Interviewer: The target is translocon-associated protein subunit beta, from jawed vertebrates: MKLLLLVFLGVFSSVHCEEGARLLASKALLNRYAVEGRDLTLQYNIYNVGSSAALDVELSDDSFPPEDFGIVSGMLNVKWDRIAPASNVSHTVVLRPLKAGYFNFTSATITYLVQEGGQVVVGFTSAPGQGGILAQREFDRRFSPHFVSNLEFTLTPNFHNWE

The starting minibinder is: SFEEMLKVLKKALEYVKQNPLSKKRHKRLYELFKDYMIDNGASEDDIKKFEKIYEENKDSGNLVAIKMTEYFIDWYKRDQKKFDKEYGPNQNQ

The predicted pose of the binder on its target:
């Protein structure tokens, strides 16, 4: 019984031991809808869950071709010299979709070093997922306040005295 | 937003239950809801069901206003779920 407990504790310690840097990354849309001709805000987060700093960190997102997306602010390739253990960094990009239609929002790539002179580690962010890019006309039509005001006008009496 | 529009539609339903509309306003309400459904890609089946509600109830007093508004709210909820599935918030990381 005591020996099994010691072996069990030793195995759990080995499995849960994080040596060196290890980055977890996310990519998310901050807008409820992506719309042609409107700002689309992306937020990237990188968290170092490892026991040492990640070095020469680079985030690169090739999934937004310049013929299909304008950059309003930020960059799709970003570097950090160092991300400390238990630290989080964020980067925001504002794009403007130039075409409506189907679009698959995929992962960005991260690369980093666990130690100076070491091999490059390649990782990926979470992916926002599949979604469409709305035509501006469709977005404006669906979310226009005119329907509400027309509904209110229809329900309240203004013209019933003369027909 | 969806939540704000749903509140407006529920208030409209309560309004028509308490405040009978003229037959002329029933026609205006019908056209308003139908035009919105068409403009936002409602299926032929949904539009035909809505038309049937109007035609079957237009001579039954204010019941038509209540039934049209109830149908539109149901359609709007179903359509918003479909719309969010295609274009809406990412539910995965």
């Amino acid at each position: 019984m005591k020996l099994l407990l010691l072996v069990f504790l030793g195995v759990f310690s080995s499995v849960h031991c994080e040596e060196g840097a290890r980055l977890l990354a996310s990519k998310a849309l901050l807008n409820r809808y992506a719309v042609e001709g409107r700002d689309l805000t992306l937020q990237y987060n990188i968290y170092n869950v490892g026991s040492s700093a990640a070095l020469d960190v680079e985030l690169s997102d090739d999934s937004f071709p310049p013929e299909d997306f304008g950059i309003v602010s930020g960059m799709l390739n970003v570097k950090w010299d160092r991300i400390a253990p238990a630290s989080n960094v964020s980067h925001t990009v504002v794009l403007r979709p130039l075409k409506a239609g189907y679009f698959n929002f995929t992962s960005a790539t991260i690369t980093y070093l666990v130690q100076e002179g070491g091999q490059v580690v390649v990782g990926f962010t979470s992916a926002p997922g599949q979604g469409g890019i709305l035509a501006q006309r469709e977005f404006d039509r669906r979310f226009s306040p005119h329907f509400v005001s027309n509904l209110e006008f229809t329900l309240t009496p203004n013209f019933h005295n003369w027909e | 937003s969806f939540e704000e529009m749903l509140k407006v539609l529920k208030k409209a339903l309560e309004y028509v239950k308490q405040n009978p509309l003229s037959k002329k306003r029933h026609k205006r309400l019908y056209e308003l809801f139908k035009d919105y459904m068409i403009d936002n890609g409602a299926s032929e089946d949904d539009i035909k069901k809505f038309e049937k509600i109007y035609e079957e109830n237009k001579d039954s007093g204010n019941l038509v206003a209540i039934k049209m508004t109830e149908y539109f709210i149901d359609w709007y909820k179903r359509d918003q779920k479909k719309f969010d599935k295609e274009y809406g918030p990412n539910q995965n990381q």

Designer: All structures and outcomes here are computed rather than measured, so each statement about binding is a prediction from a modeled interface.

Interviewer: The first variant gives the binder alanine in place of Arg25, isoleucine in place of Leu32, glutamine in place of Asp79 and phenylalanine in place of Asn90. What happens?

Designer: Predicted binding is weaker. Ala25 loses the target's Pro157, Ile32 loses its Leu151, and neutral Gln79 gives up a salt bridge to its Arg142. Phe90 finds new contacts, including target Leu29 and Phe105, but the individual effects can't be separated. The starting design remains the current lead.

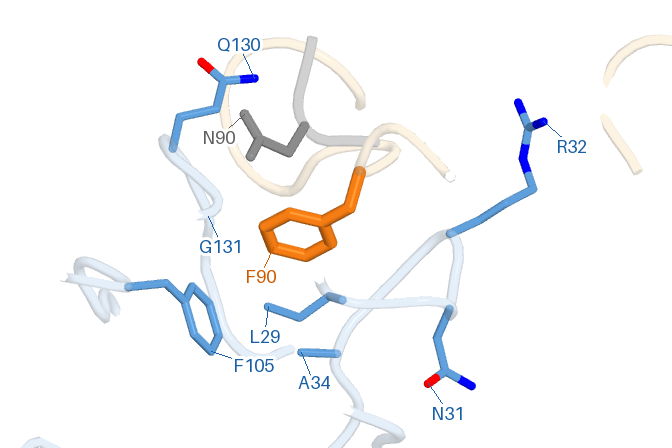
Phenylalanine in place of Asn90 near target Leu29, Arg32 and Phe105, with the old side chain gray, the new one orange and target residues blue. Dashes in these pictures mark polar contacts in a single prediction; some don't hold up in repeat predictions, and the text doesn't count them.

Interviewer: What about glutamate in place of Gln80, in the binder's fourth helix?

Designer: Predicted binding is about the same, so it isn't kept. Hydrogen bonds to target Tyr33 and Arg142 give way to a salt bridge with target Arg32, apparently an even trade.

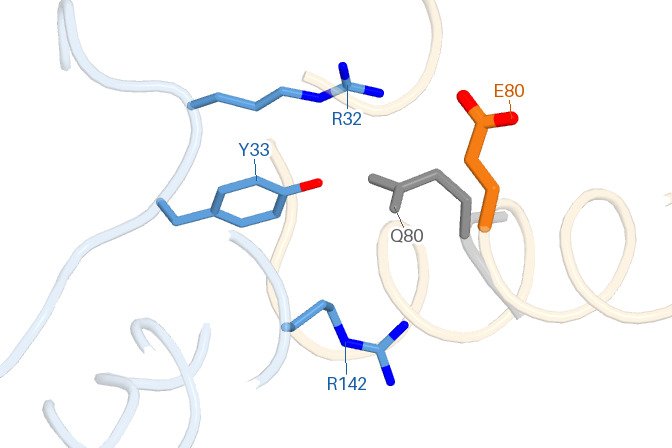
Glutamate in place of Gln80, with target Arg32, Tyr33 and Arg142.

Interviewer: And histidine in place of Phe83, in the same helix?

Designer: That is predicted to weaken binding and is dropped. Phe83 nestles among the target's Tyr33, Leu134, Arg142 and Phe143. Histidine may be too polar for this largely hydrophobic patch, though the variant can't be placed reliably.

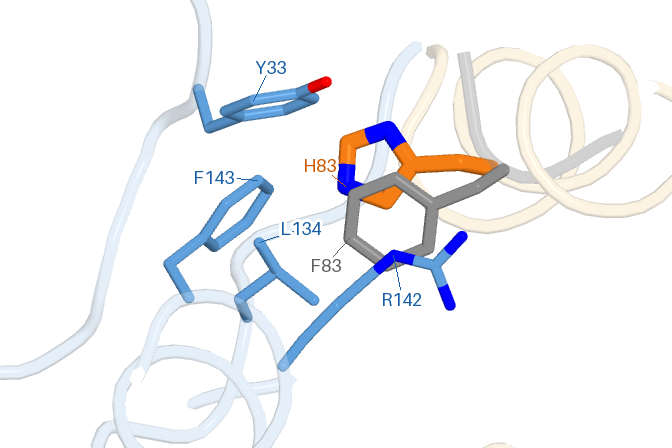
Histidine in place of Phe83, overlaid on the earlier pose, with target Tyr33, Leu134, Arg142 and Phe143.

Interviewer: How does asparagine in place of Leu21, in a binder loop, fare?

Designer: It is predicted to be tolerated, and the current lead stands. Leucine rests against target Leu155, whereas asparagine hydrogen-bonds to that residue's backbone. Either approach seems to serve.

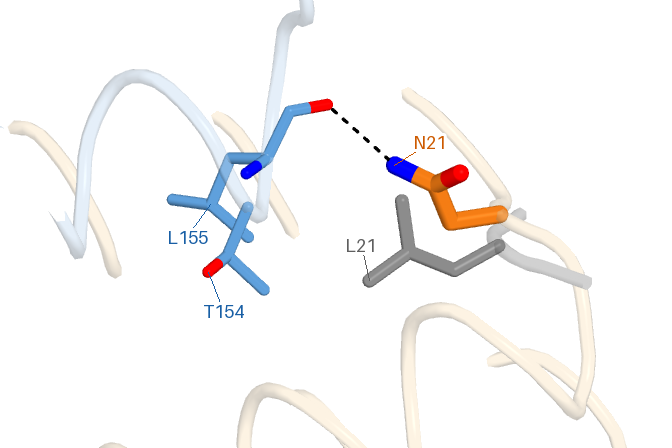
Asparagine in place of Leu21, with target Thr154 and Leu155.

Interviewer: What of leucine in place of Gln93, at the binder's C-terminus?

Designer: There is no real predicted change, and it is left out. Neither side chain holds a lasting contact with the target.

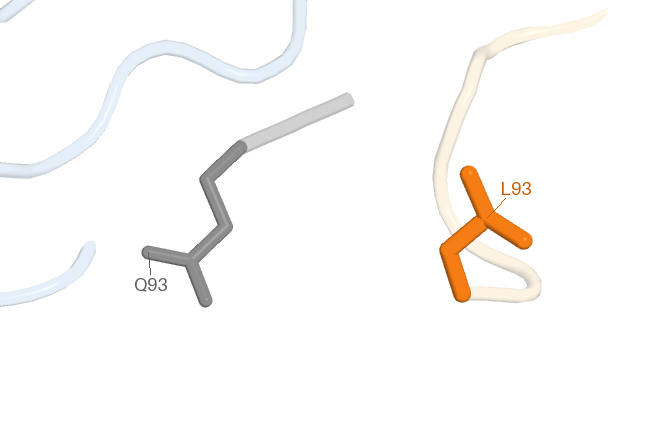
Leucine in place of Gln93, with the old binder overlaid on the new pose and no target residue close enough to draw.

Interviewer: Suppose the binder has methionine in place of Phe83?

Designer: It is a better predicted binder and becomes the current lead. Methionine keeps the contacts with target Tyr33, Leu134 and Arg142 but lets go of Phe143, while binder Asn40 gains a hydrogen bond to Arg142. Given the histidine result, I infer that the site favors a nonpolar side chain, and a flexible one may fit better than a ring.

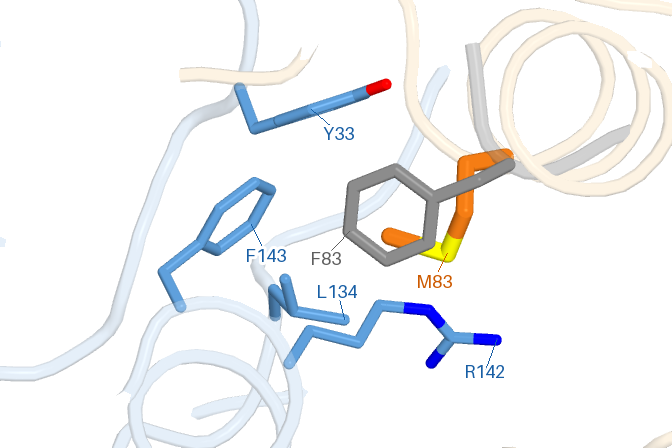
Methionine in place of Phe83, with target Tyr33, Leu134, Arg142 and Phe143.

Interviewer: What if it takes glutamine in place of Leu29, glutamate in place of Asp79, arginine in place of Tyr87 and tyrosine in place of Gln93?

Designer: The predicted loss is large, so none is kept. In the current lead, binder Leu29 touches target Thr154, Asp79 pairs with target Arg142, and Tyr87 covers target Tyr33, Gly132 and Leu134. Arginine may suit that uncharged surface poorly, but the variant's pose is uncertain and no single edit can be blamed.

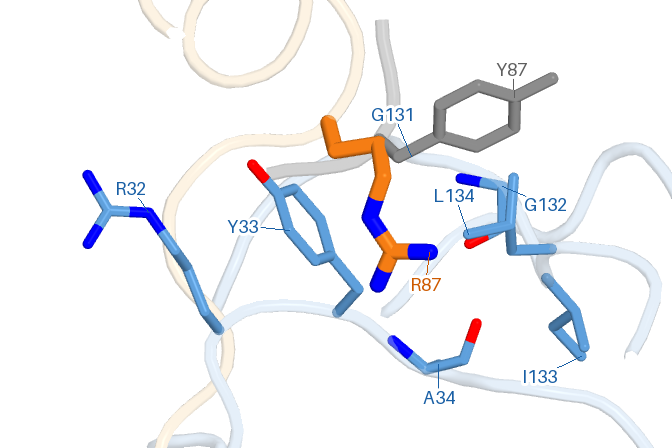
Arginine in place of Tyr87, overlaid on the earlier pose, near target Tyr33, Gly132 and Leu134.

Interviewer: How about asparagine in place of Arg25, leucine in place of Phe33, phenylalanine in place of Tyr36 and glutamine in place of Asn92?

Designer: Together they are predicted to be damaging and are set aside. Asn25 loses arginine's hydrogen bonds to the backbone of target Phe153 and Thr154. The smaller Leu33 retains target Phe147 but not Leu151. Phe36, lacking a hydroxyl, no longer bonds to the target's Arg142 backbone. Any of these could contribute.

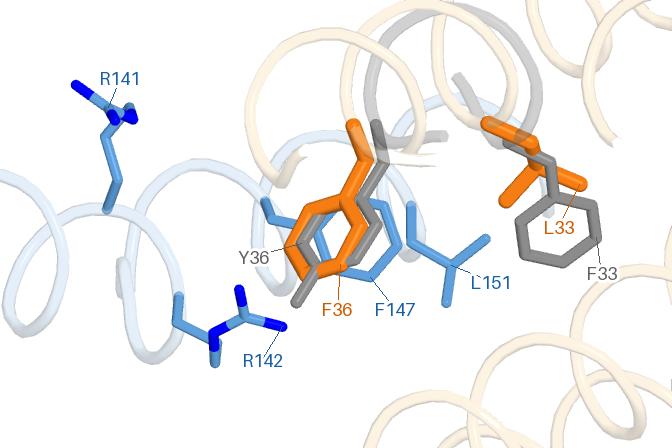
Phenylalanine in place of Tyr36 and leucine in place of Phe33, with target Arg141, Arg142, Phe147 and Leu151.

Interviewer: And methionine in place of Asp84, in the fourth helix?

Designer: Predicted binding is far weaker, and the aspartate stays. It forms a salt bridge with target Arg32 and a hydrogen bond with target Tyr33. Methionine can replace neither, which probably explains the loss, although its own placement is unresolved.

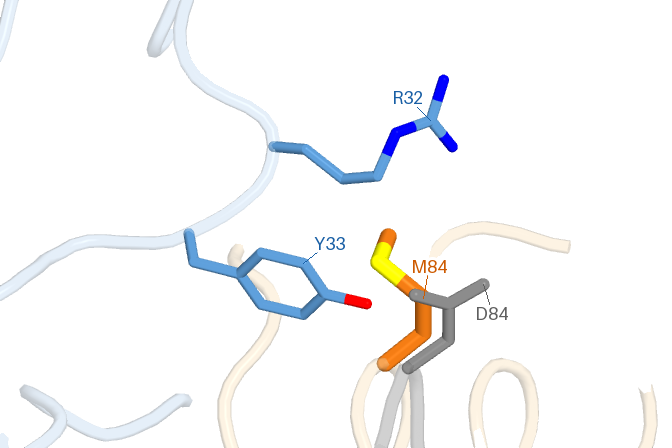
Methionine in place of Asp84, with target Arg32 and Tyr33.

Interviewer: What does leucine in place of Pro89 do, in the binder's tail?

Designer: It is predicted to strengthen binding and joins the current lead. Proline touches only the target's Leu29, while leucine also reaches its Asn31, Arg32, Tyr33, Ala34 and Phe105. The backbone also hydrogen-bonds to that of Arg32, plausibly because leucine has the amide hydrogen that proline lacks.

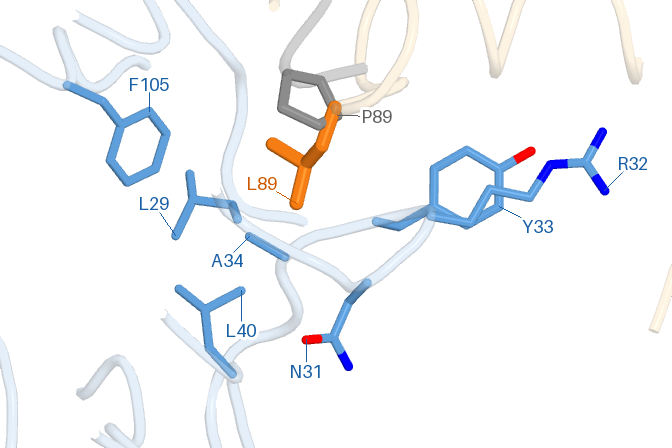
Leucine in place of Pro89, among target Leu29, Asn31, Arg32, Tyr33, Ala34 and Phe105.

Interviewer: And next door, valine in place of Gly88?

Designer: That gives a much poorer predicted binder, so glycine stays. Valine presses against target Arg32 and Tyr33, which glycine only grazes, but binder Glu3 loses its salt bridge to Arg32 and binder Gln93 loses its hold. The tail may need glycine's small size or backbone freedom here.

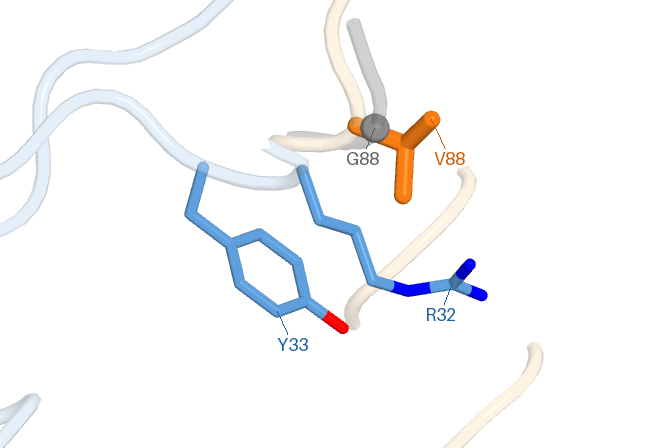
Valine in place of Gly88, with target Arg32 and Tyr33.

Interviewer: What about lysine in place of Ser60, in another binder loop?

Designer: Predicted binding is essentially unchanged, and it isn't adopted. Neither residue engages the target, so the new charge has no evident partner.

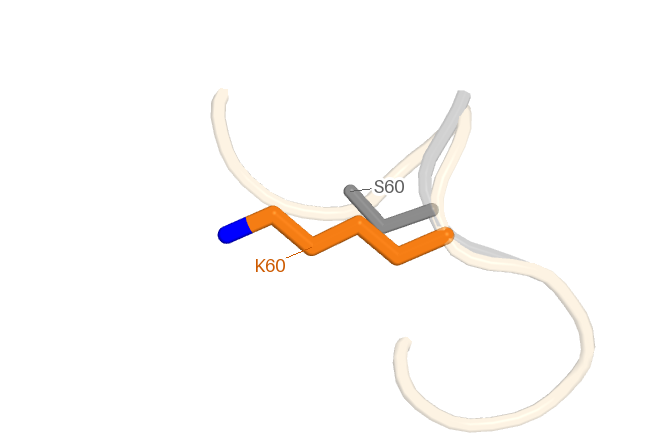
Lysine in place of Ser60, with no target residue close enough to draw.

Interviewer: And alanine in place of Val8, in the first helix?

Designer: It is predicted to be tolerated but doesn't displace the current lead. Alanine still touches target Val148, and binder Ala12 now meets target Leu151, so valine's extra bulk seems dispensable.

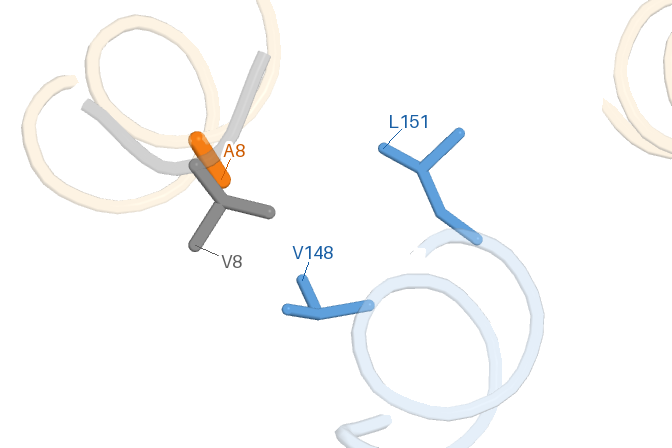
Alanine in place of Val8, with target Val148 and Leu151.

Interviewer: How about glutamine in place of Arg25, in the second helix?

Designer: The predicted effect is neutral, so the current lead holds. Arginine's contact with target Pro157 is exchanged for a hydrogen bond to the target's Thr154 backbone, suggesting that the positive charge is unnecessary.

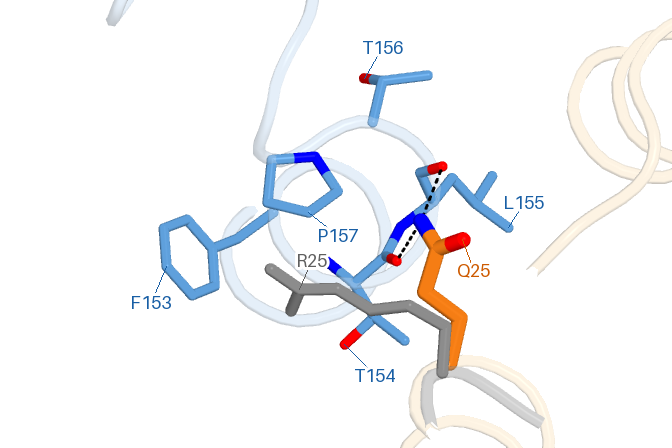
Glutamine in place of Arg25, beside target Thr154 and Pro157.

Interviewer: What if one variant combines alanine in place of Val8, glutamine in place of Arg25, histidine in place of Phe72 and glutamate in place of Gln80?

Designer: That is a predicted gain, and all four enter the current lead. Gln25 bonds to the backbone of target Thr154 and Thr156 and lies against Phe159. Glu80 forms a salt bridge with target Arg32, Ala8 keeps target Val148, and His72 only brushes target Phe147, which phenylalanine contacts more fully. The histidine is never tested alone and the others are each neutral alone in earlier designs, so the credit belongs to the set.

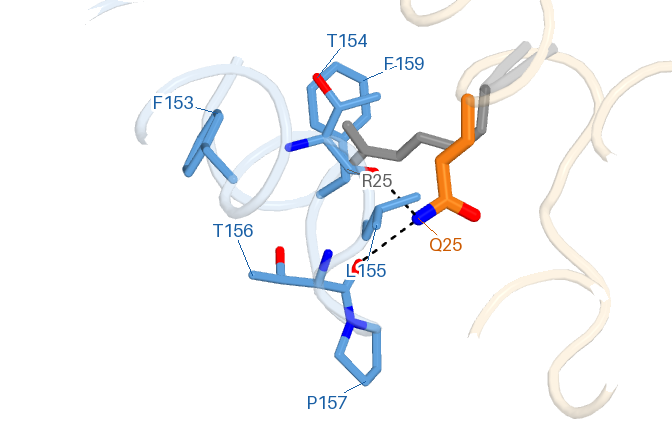
Glutamine in place of Arg25, beside target Thr154, Thr156 and Phe159.

Interviewer: What about phenylalanine in place of Tyr15, in the first helix?

Designer: Predicted binding hardly moves, and tyrosine is retained. The hydrogen bond to the target's Leu155 backbone disappears, but the ring still touches that residue and adds target Thr156 and Trp162, perhaps in compensation.

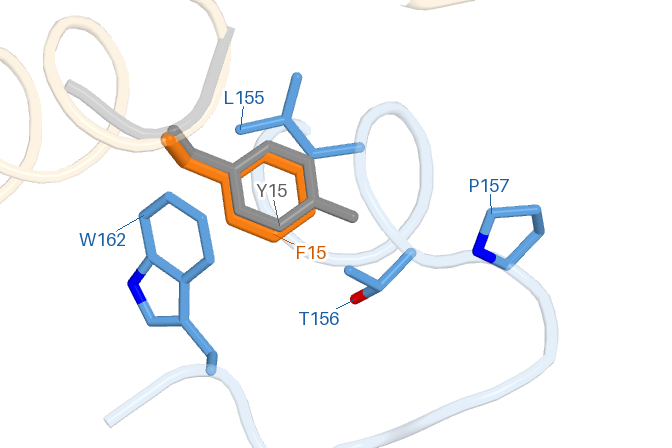
Phenylalanine in place of Tyr15, with target Leu155, Thr156 and Trp162.

Interviewer: And tyrosine in place of Gly88?

Designer: It is predicted to weaken binding sharply and is discarded. The ring meets target Arg32, but binder Gln25 and Asn92 lose hydrogen bonds to the backbone of target Thr156 and Gln130, respectively. As with valine, a side chain here may disturb how the binder sits.

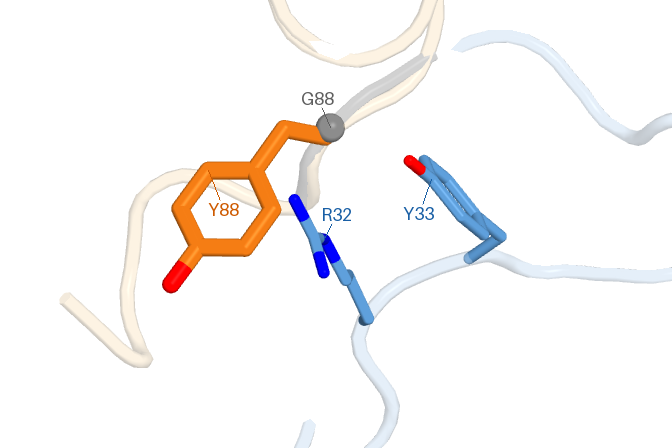
Tyrosine in place of Gly88, with target Arg32 and Tyr33.

Interviewer: What of phenylalanine in place of Tyr30, in the second helix?

Designer: Predicted binding stays level, and the edit isn't taken up. Neither ring stays in touch with the target.

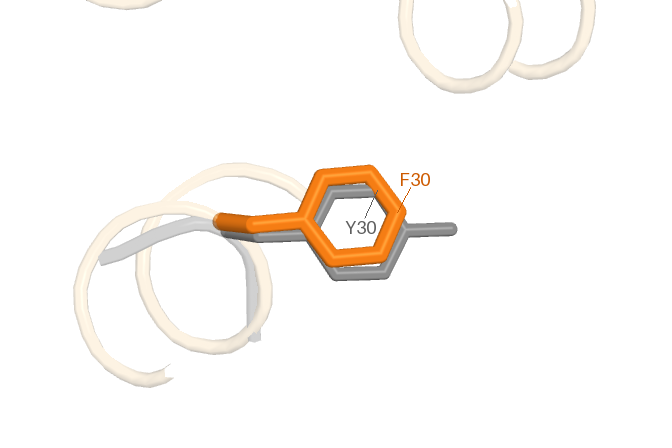
Phenylalanine in place of Tyr30, with no target residue close enough to draw.

Interviewer: Which design comes out best?

Designer: The current lead, with Ala8, Gln25, His72, Glu80, Met83 and Leu89. Its predicted binding is far stronger than the starting design's, and its interface is modeled with confidence.

Its sequence is: SFEEMLKALKKALEYVKQNPLSKKQHKRLYELFKDYMIDNGASEDDIKKFEKIYEENKDSGNLVAIKMTEYHIDWYKRDEKKMDKEYGLNQNQ

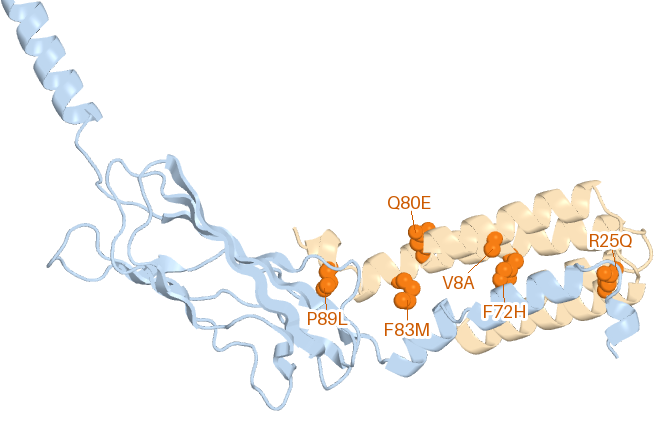
The whole final complex, with the target pale blue, the binder pale orange and side chains that differ from the start as orange spheres.

Interviewer: So what does this target want from a binder?

Designer: Around the target's Tyr33 and Leu134, the predictions favor flexible, nonpolar methionine at binder position 83, beside the Tyr87 ring. They favor leucine at 89 against the target's Leu29 to Ala34 stretch, preceded by glycine at 88. Acidic side chains meet the target's arginines: Asp84, the best supported, joins Glu80 and Glu3 at Arg32, while Asp79 pairs with Arg142.

The target's Phe147, Val148 and Leu151 are covered by hydrophobic binder residues, including Met5, Leu9, Leu32 and Phe33. Binder Tyr36 and Gln25 supply hydrogen bonds to the target's backbone. The evidence for these is less direct, since they are untested or part of a predicted gain or loss only in combination.

The predictions argue against histidine at 83, replacing the acid at 84 with a nonpolar residue, and adding bulk at 88. Edits away from the interface, as at binder positions 30 and 60, offer no predicted benefit.